Engineer: The target is a C-type lectin domain-containing protein from Mytilus, possibly a single domain of it: MGQKIKKLDTDFKVLGKDFRKTKWHKYDGHCYYYSSERADWFTAERKCREIGGYIVKIDDKKENSNIEANRAKKNYHHWIGLIDLKEGEWRWTYDQMKAVFTAWHPGYGSKGTNSNCVMLHASRTDWYEYDCHYKTLYICESNFCKIRLTNLSFKCIQ

The starting minibinder is: ELSEEEKDKKFDEIRKKNLEVMKEVLKLVEEGKIEEARKLVEENVDELVEALSENGFNSPEALQLLRELEMSTFERAVAEQQQ

Predicted complex (target, then binder):
């Protein structure tokens, strides 16, 4: 009993305060948060989780273009959720799936082990790998928005 | 319209009341009074969502997720009781 109540209260607070207060931008069943603070990739990933989301997974060209069009901060790169667990093998941290869609700047996407994190370019829709300790803006996506839209009629099955 | 600080205070009042009701729901489940617990949690969730909506919470996504959180907490407790 005590453990269930503690978990309930924690999740209730996140949803009622941090999630509700975060400015989510909706697009085609997805919700995005565009940070106003800079962070290294690992800090960015943690911050996304703290607001009820995860660092963004970009599934197709349409999504990539929409993210670029809706970024509030010009001339800043943004971390996305793609990292290299093995050299040249790019996977999304959200689901560990190998990237199918990519938007690499020409000549990028197969660099050495020291550039293991991926940025959306400051002024274009293409991606490039970089040192994960570099501090820049980041984009979160909310799993709640996807699950809510998809699962509205099936919530009690889970 | 309430300020964000006033909304936070109202949220905390509603949250604390909800915790007290959910403690009773879980106690009823532990006592094997499952249908009493179900009636209580279902009534509480409707009142909770209404209270939050009346106090300026305008995130339908968050309200639906709070409803799900309440119901899943109850359903997990029932599953544990039946083991």
């Amino acid at each position: 009993m005590g453990q269930k109540i503690k978990k309930l209260d924690t999740d209730f607070k996140v949803l009622g305060k941090d999630f509700r207060k975060t400015k989510w931008h909706k697009y085609d069943g997805h919700c995005y948060y565009y940070s106003s603070e800079r962070a290294d990739w690992f800090t960015a990933e943690r911050k996304c989780r703290e607001i009820g989301g995860y660092i963004v997974k970009i599934d197709d060209k349409k999504e990539n273009s929409n993210i670029e069009a809706n970024r509030a901060k010009k001339n800043y790169h943004h971390w996305i959720g793609l990292i290299d667990l093995k050299e040249g093998e790019w996977r999304w941290t959200y689901d560990q799936m190998k990237a199918v869609f990519t938007a690499w700047h020409p000549g990028y996407g197969s660099k050495g082990t020291n550039s293991n994190c991926v940025m959306l370019h400051a002024s274009r829709t293409d991606w490039y790998e970089y040192d994960c300790h570099y501090k820049t803006l980041y984009i979160c996506e909310s799993n709640f928005c996807k699950i809510r839209l998809t699962n509205l009629s099936f919530k009690c099955i889970q | 319209e309430l300020s964000e600080e006033e909304k936070d205070k109202k949220f905390d009042e509603i949250r604390k009341k909800n915790l007290e009701v959910m403690k009773e729901v879980l106690k009823l489940v532990e006592e094997g009074k499952i249908e009493e617990a179900r009636k209580l949690v279902e009534e509480n969730v409707d009142e909770l969502v209404e209270a939050l909506s009346e106090n300026g919470f305008n995130s339908p996504e968050a309200l639906q997720l709070l409803r799900e959180l309440e119901m899943s907490t109850f359903e997990r407790a029932v599953a544990e009781q039946q083991q």

Analyst: Everything said here about binding, structures and outcomes alike, is computed rather than measured.

Engineer: How would glutamate in place of the binder's Asp46 change engagement with the target?

Analyst: Predicted engagement is about unchanged. Neither side chain holds a steady target contact from this spot on helix 2, so the extra length seems to matter little here. The starting design remains the running best.

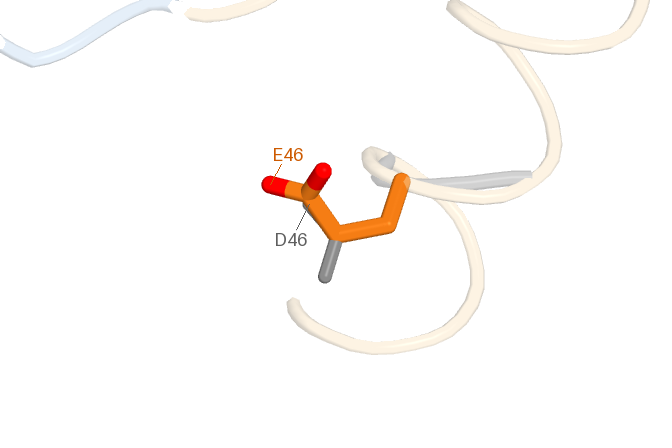
Glutamate in place of Asp46, with no target residue near enough to draw; close-ups show old side chains gray, new ones orange and target residues blue. Throughout, dashed lines are the polar contacts of just the one model drawn; some don't hold up in repeat predictions, and the text doesn't count them.

Engineer: Any binding penalty from leucine in place of Glu4, aspartate in place of Phe11 and glycine in place of Arg15?

Analyst: Yes, a predicted penalty, and the pose becomes uncertain. On helix 1, Glu4 and Arg15 originally form salt bridges with the target's Arg20 and Asp9, while Phe11 lies against its Phe12, Lys13, Gly16 and Lys17. Losing both charge pairs and an aromatic surface could explain it, though the edits can't be separated.

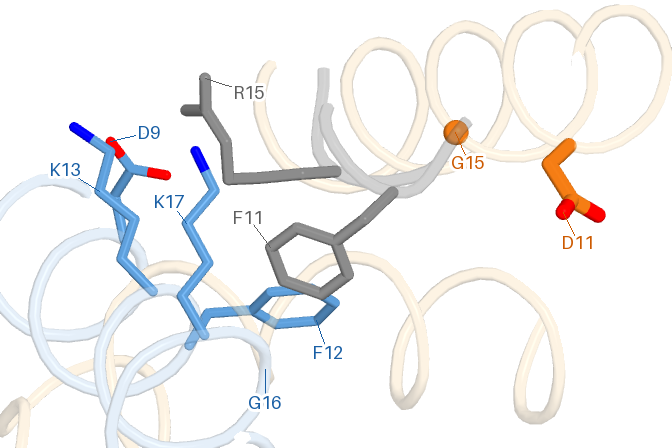
Aspartate in place of Phe11 and glycine in place of Arg15, beside target Asp9, Phe12 and Lys13.

Engineer: Does tyrosine in place of Arg67 undermine what the running best does well?

Analyst: No, it keeps pace in the predictions. This helix 3 position has no steady target contact with either residue, and the edit isn't kept.

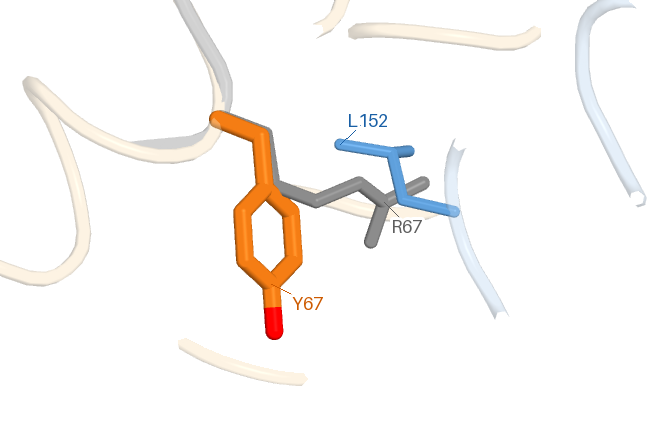
Tyrosine in place of Arg67, near target Leu152.

Engineer: Tell me what proline in place of Arg15, isoleucine in place of Leu65 and tryptophan in place of Glu68 do to affinity.

Analyst: They lower predicted affinity, leaving no reliable pose. Proline removes the salt bridge to the target's Asp9 and tends to disrupt helices. On helix 3, Leu65 starts against the target's Leu15 and Phe144, while Glu68 only grazes its Lys155. Any of the edits could contribute.

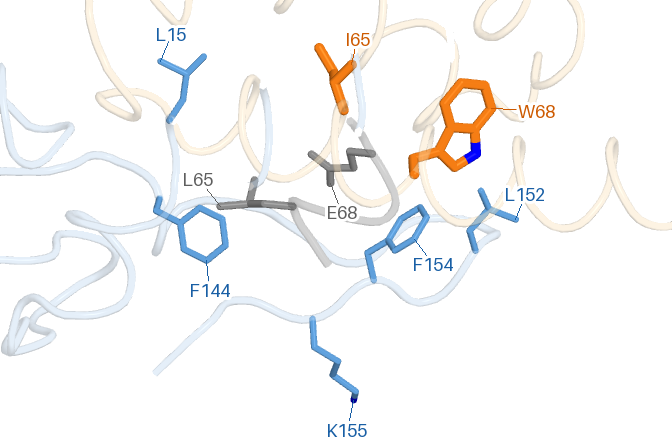
Isoleucine in place of Leu65 and tryptophan in place of Glu68, near target Leu15, Phe144 and Lys155.

Engineer: With tryptophan in place of Arg15 and glycine in place of Leu65, does the binder attach better?

Analyst: No, it is predicted to attach less well, and its placement is unclear. Tryptophan can't replace arginine's charge pairing with the target's Asp9. Glycine gives up the side chain touching its Leu15 and may loosen helix 3.

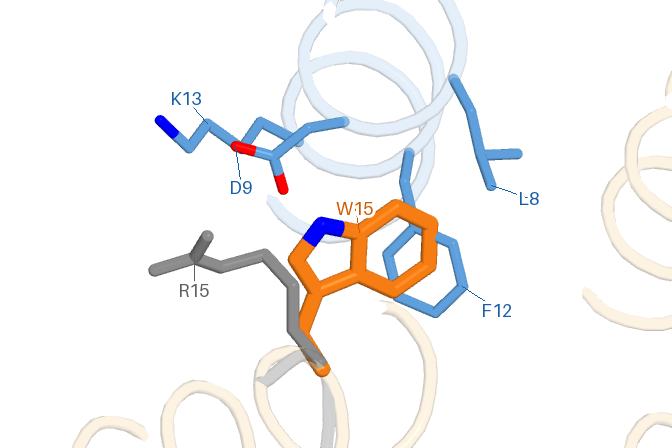
Tryptophan in place of Arg15, near target Asp9, Phe12 and Lys13.

Engineer: How would asparagine in place of Lys23, isoleucine in place of Leu26 and histidine in place of Asn44 change engagement?

Analyst: Modelled engagement stays about level, although the pose shifts. On helix 1, Asn23 still touches the target's Ile5, while Ile26 keeps its Met1 but loses Lys4 and Ile5. Position 44 stays out of steady contact, and Leu65 leaves the target's Phe144. Those losses appear tolerable, but nothing is carried forward.

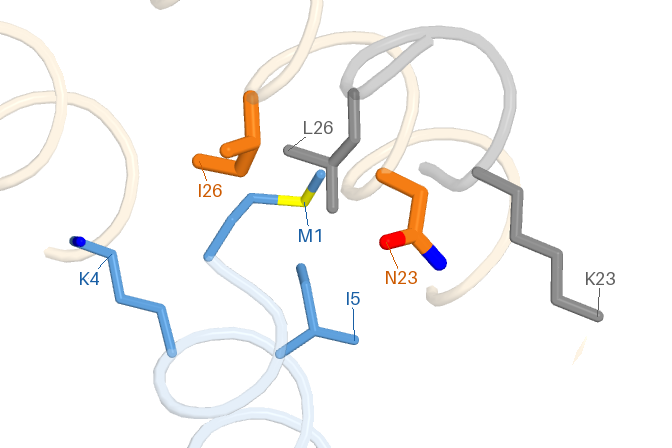
Asparagine in place of Lys23 and isoleucine in place of Leu26, by target Met1, Lys4 and Ile5.

Engineer: Any penalty from tyrosine in place of both Glu30 and Leu66?

Analyst: None predicted, and no bonus either, though the pose is doubtful. Originally Glu30 on helix 1 touches the target's Met1, and Leu66 on helix 3 meets its Phe12 and Leu15. I can't tell whether the larger rings fit, and the running best stands.

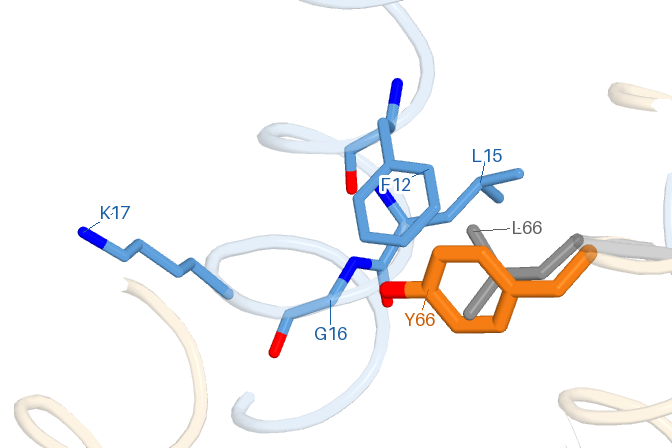
Tyrosine in place of Leu66, near target Phe12 and Leu15.

Engineer: Do tryptophan in place of Arg15, aspartate in place of Glu61 and methionine in place of Thr73 undermine the running best?

Analyst: Yes, they undermine predicted binding, with no dependable pose. On helix 3, the shorter aspartate may miss Glu61's salt bridge to the target's Lys26; Thr73 only brushes its Leu8 to begin with. Every variant replacing Arg15 has fared worse, which suggests its bridge to the target's Asp9 matters, but it is never edited alone.

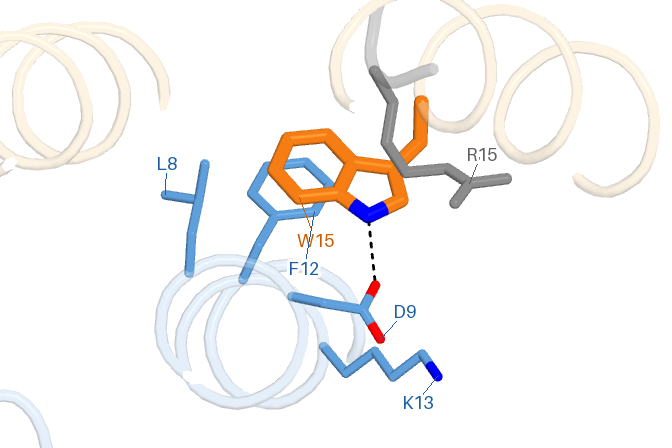
Tryptophan in place of Arg15, beside target Leu8, Asp9, Phe12 and Lys13.

Engineer: What do leucine in place of both Lys7 and Phe57, and alanine in place of Leu65, do to affinity?

Analyst: They raise predicted affinity greatly, and this becomes the running best. Leu7 removes a positive charge near the target's Arg20, which it now just skims. In the loop, Leu57 touches the target's Phe19 as well as Arg20. Ala65 keeps the target's Leu15 but releases Phe144.

The pose shifts: Phe11 gains the target's Phe19, and Glu42 reaches its Leu149 and hydrogen-bonds to Ser153, while Leu48 and Leu66 lose its Phe12 and Leu15 respectively. Less repulsion and smaller side chains may let the binder settle better, but no single edit can take the credit.

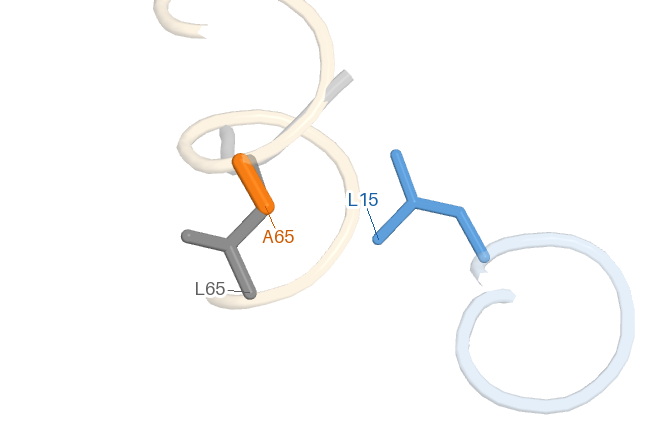
Alanine in place of Leu65, against target Leu15.

Engineer: With arginine in place of Glu35, glutamate in place of Leu52 and methionine in place of Leu57, does it attach better?

Analyst: No, far less well in the predictions, and no pose is trustworthy. Glu35 has no steady contact to lose, but Leu52 on helix 2 and Leu57 both cover the target's Phe19. A charge against that nonpolar ring is a plausible cause, though it isn't isolated.

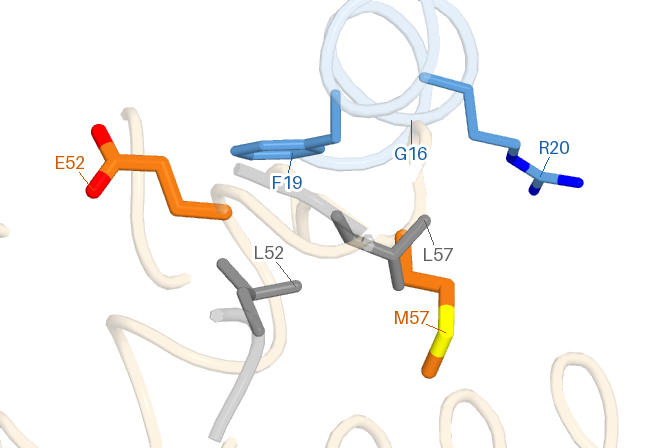
Glutamate in place of Leu52 and methionine in place of Leu57, near target Phe19 and Arg20.

Engineer: How would glutamine in place of Leu57 change engagement?

Analyst: It weakens predicted engagement sharply. Glutamine still touches the target's Phe19 and Arg20, but a polar amide probably suits that ring less than leucine does. Elsewhere, Glu42 loses its hydrogen bond to the target's Ser153, and Asp46 loses its hold on Arg148 and the Leu149 backbone.

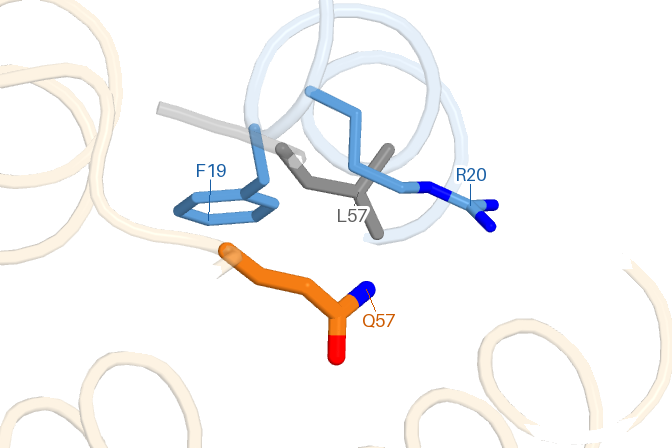
Glutamine in place of Leu57, against target Phe19 and Arg20.

Engineer: Any penalty from isoleucine in place of both Leu26 and Asn58, and histidine in place of Val45?

Analyst: Yes, a computed penalty. Ile26 keeps the same neighbors, but His45 loses valine's contact with the target's Leu149, and Glu42 and Asp46 lose hydrogen bonds in that region. In the loop, Ile58 touches the target's Trp24, Lys26, Cys31 and Cys145, but loses Asn58's hydrogen bonds to the Phe19 and Trp24 backbones. The new contacts, including some elsewhere, apparently don't compensate.

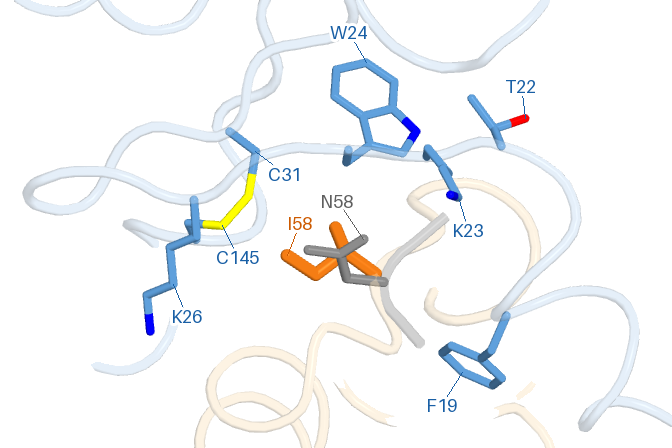
Isoleucine in place of Asn58, among target Phe19, Trp24, Lys26, Cys31 and Cys145.

Engineer: Does proline in place of Ala62 undermine the running best?

Analyst: No, it builds on it in the predictions and is carried forward. Proline keeps alanine's contacts with the target's Asp18 and Phe19. Its rigid ring suits a helix's first turn and may steady helix 3 and the preceding loop. Ser59 gains a hydrogen bond to the target's Asp18 backbone, Glu43 reaches its Thr150, and Leu48 regains its Phe12.

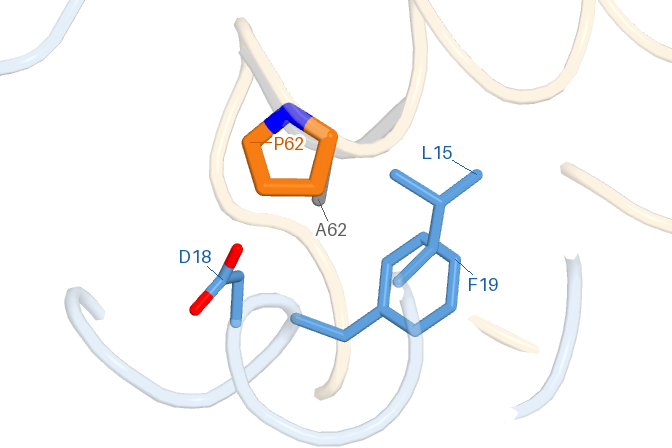
Proline in place of Ala62, by target Leu15, Asp18 and Phe19.

Engineer: Tell me what lysine in place of Glu43 and glutamate in place of Asp46 do to affinity.

Analyst: They lower predicted affinity steeply. Lys43 loses contact with the target's Thr150. Asp46 in the running best hydrogen-bonds to that threonine's side chain and to the Leu149 and Thr150 backbones, whereas Glu46 merely touches the target's Arg148. Phe11 and Asn58 also lose contacts with its Phe19. The extra length, harmless when position 46 was unengaged, may now spoil a precise fit.

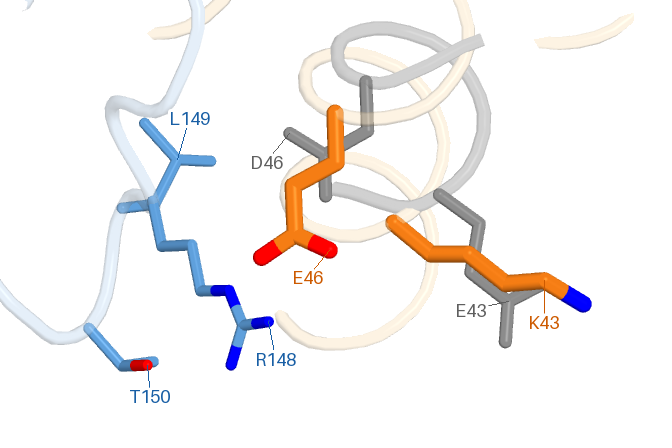
Lysine in place of Glu43 and glutamate in place of Asp46, by target Arg148, Leu149 and Thr150.

Engineer: With tyrosine in place of Leu52, does the binder attach better?

Analyst: No, it is expected to attach far less well, and the pose is unresolved. Leucine rests against the target's Phe19, where tyrosine may be too bulky or too polar. With the glutamate variant, this suggests a preference for a compact nonpolar side chain.

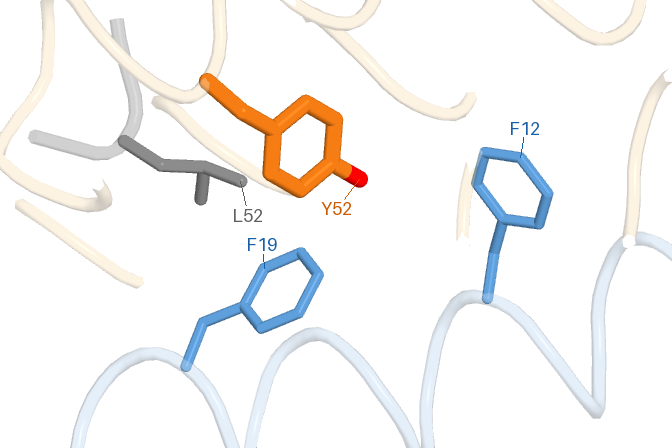
Tyrosine in place of Leu52, near target Phe12 and Phe19.

Engineer: How would lysine in place of Glu43 and isoleucine in place of Glu61 change engagement?

Analyst: They strengthen predicted engagement, and both join the running best. Lys43 only grazes the target's Thr150, while Ile61 keeps its Gly52 and adds Ile51, a natural nonpolar partner. Asn58 gains the target's Phe144 as Gln64 and Arg67 lose it. Neither edit is isolated, but tolerance of Lys43 here points toward Glu46 in the earlier pair's decline.

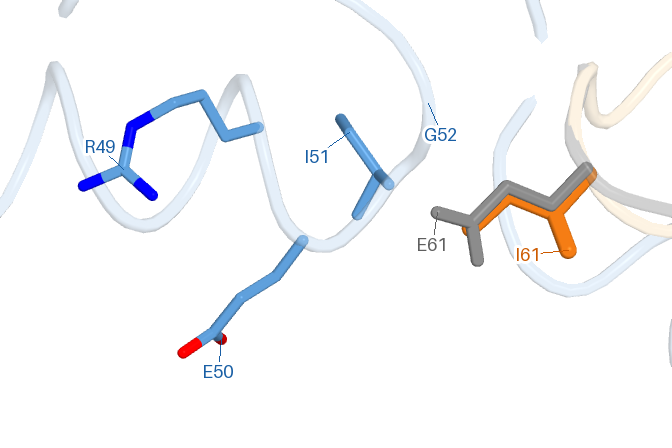
Isoleucine in place of Glu61, by target Glu50, Ile51 and Gly52.

Engineer: Any penalty from valine in place of both Leu48 and Arg67, and tryptophan in place of Leu63?

Analyst: Yes, a large predicted penalty. Val48 still touches the target's Phe12. On helix 3, Trp63 keeps its Phe144 but trades Phe19 for Ile147, and Val67 loses arginine's hydrogen bond to the Ile147 backbone. Phe11 and Asn58 also lose contacts with the target's Phe19. The binder's Glu50 gains salt bridges to the target's Lys26 and Arg148, apparently too little to offset this.

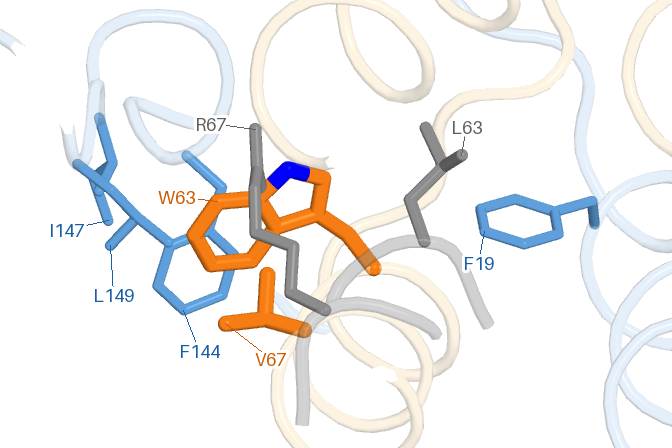
Tryptophan in place of Leu63 and valine in place of Arg67, near target Phe19, Phe144, Ile147 and Leu149.

Engineer: Do phenylalanine in place of Glu30 and glutamine in place of Leu69 undermine the running best?

Analyst: Yes, severely in the predictions, and the pose becomes unreliable. Glu30 ordinarily touches the target's Met1, and Leu69 on helix 3 lies against its Leu8, Asp11 and Phe12. An amide may suit that largely nonpolar patch poorly, though phenylalanine could share the blame.

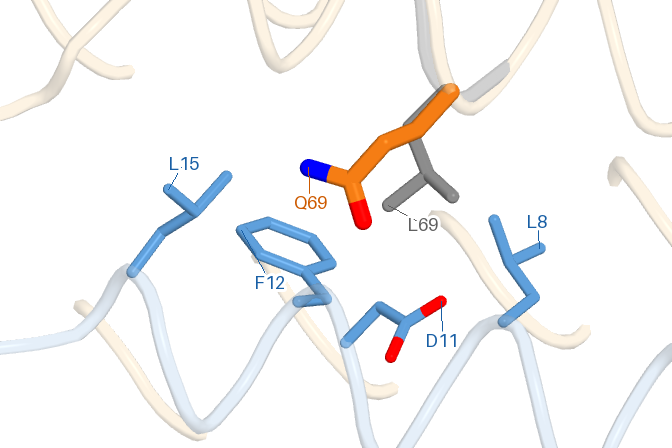
Glutamine in place of Leu69, near target Leu8, Asp11, Phe12 and Leu15.

Engineer: Which design is best overall?

Analyst: The one carrying Leu7, Lys43, Leu57, Ile61, Pro62 and Ala65. It is predicted to bind far better than the start, with a confidently modelled interface: ELSEEELDKKFDEIRKKNLEVMKEVLKLVEEGKIEEARKLVEKNVDELVEALSENGLNSPIPLQALRELEMSTFERAVAEQQQ

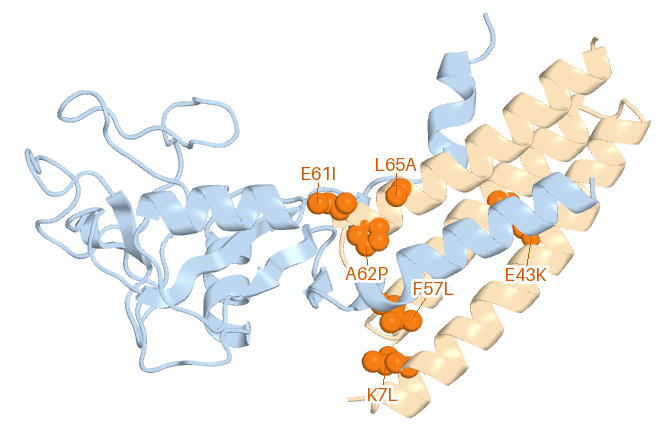
The final complex, with the target pale blue, the binder pale orange and side chains that differ from the start as orange spheres.

Engineer: What does this target want from a binder?

Analyst: The predictions favor nonpolar cover for the target's Phe12 and Phe19, from binder Phe11, Leu52, Leu57, Leu63 and Leu69, with Pro62 starting helix 3. Single edits support Leu52, Leu57 and Pro62 most directly.

Around that core, they favor polar partners: Arg15 for the target's Asp9, Asn58 and Ser59 for its backbone around Phe19 to Trp24, a short Asp46 for its Arg148 to Thr150, and Arg67 for its Ile147 backbone. Uncharged Leu7, nonpolar Ile61 and small Ala65 also fare well, though only in combinations.

They disfavor polar side chains at binder positions 52 and 57, extra bulk at 52 and perhaps 63, and giving up backbone hydrogen bonds for contacts elsewhere.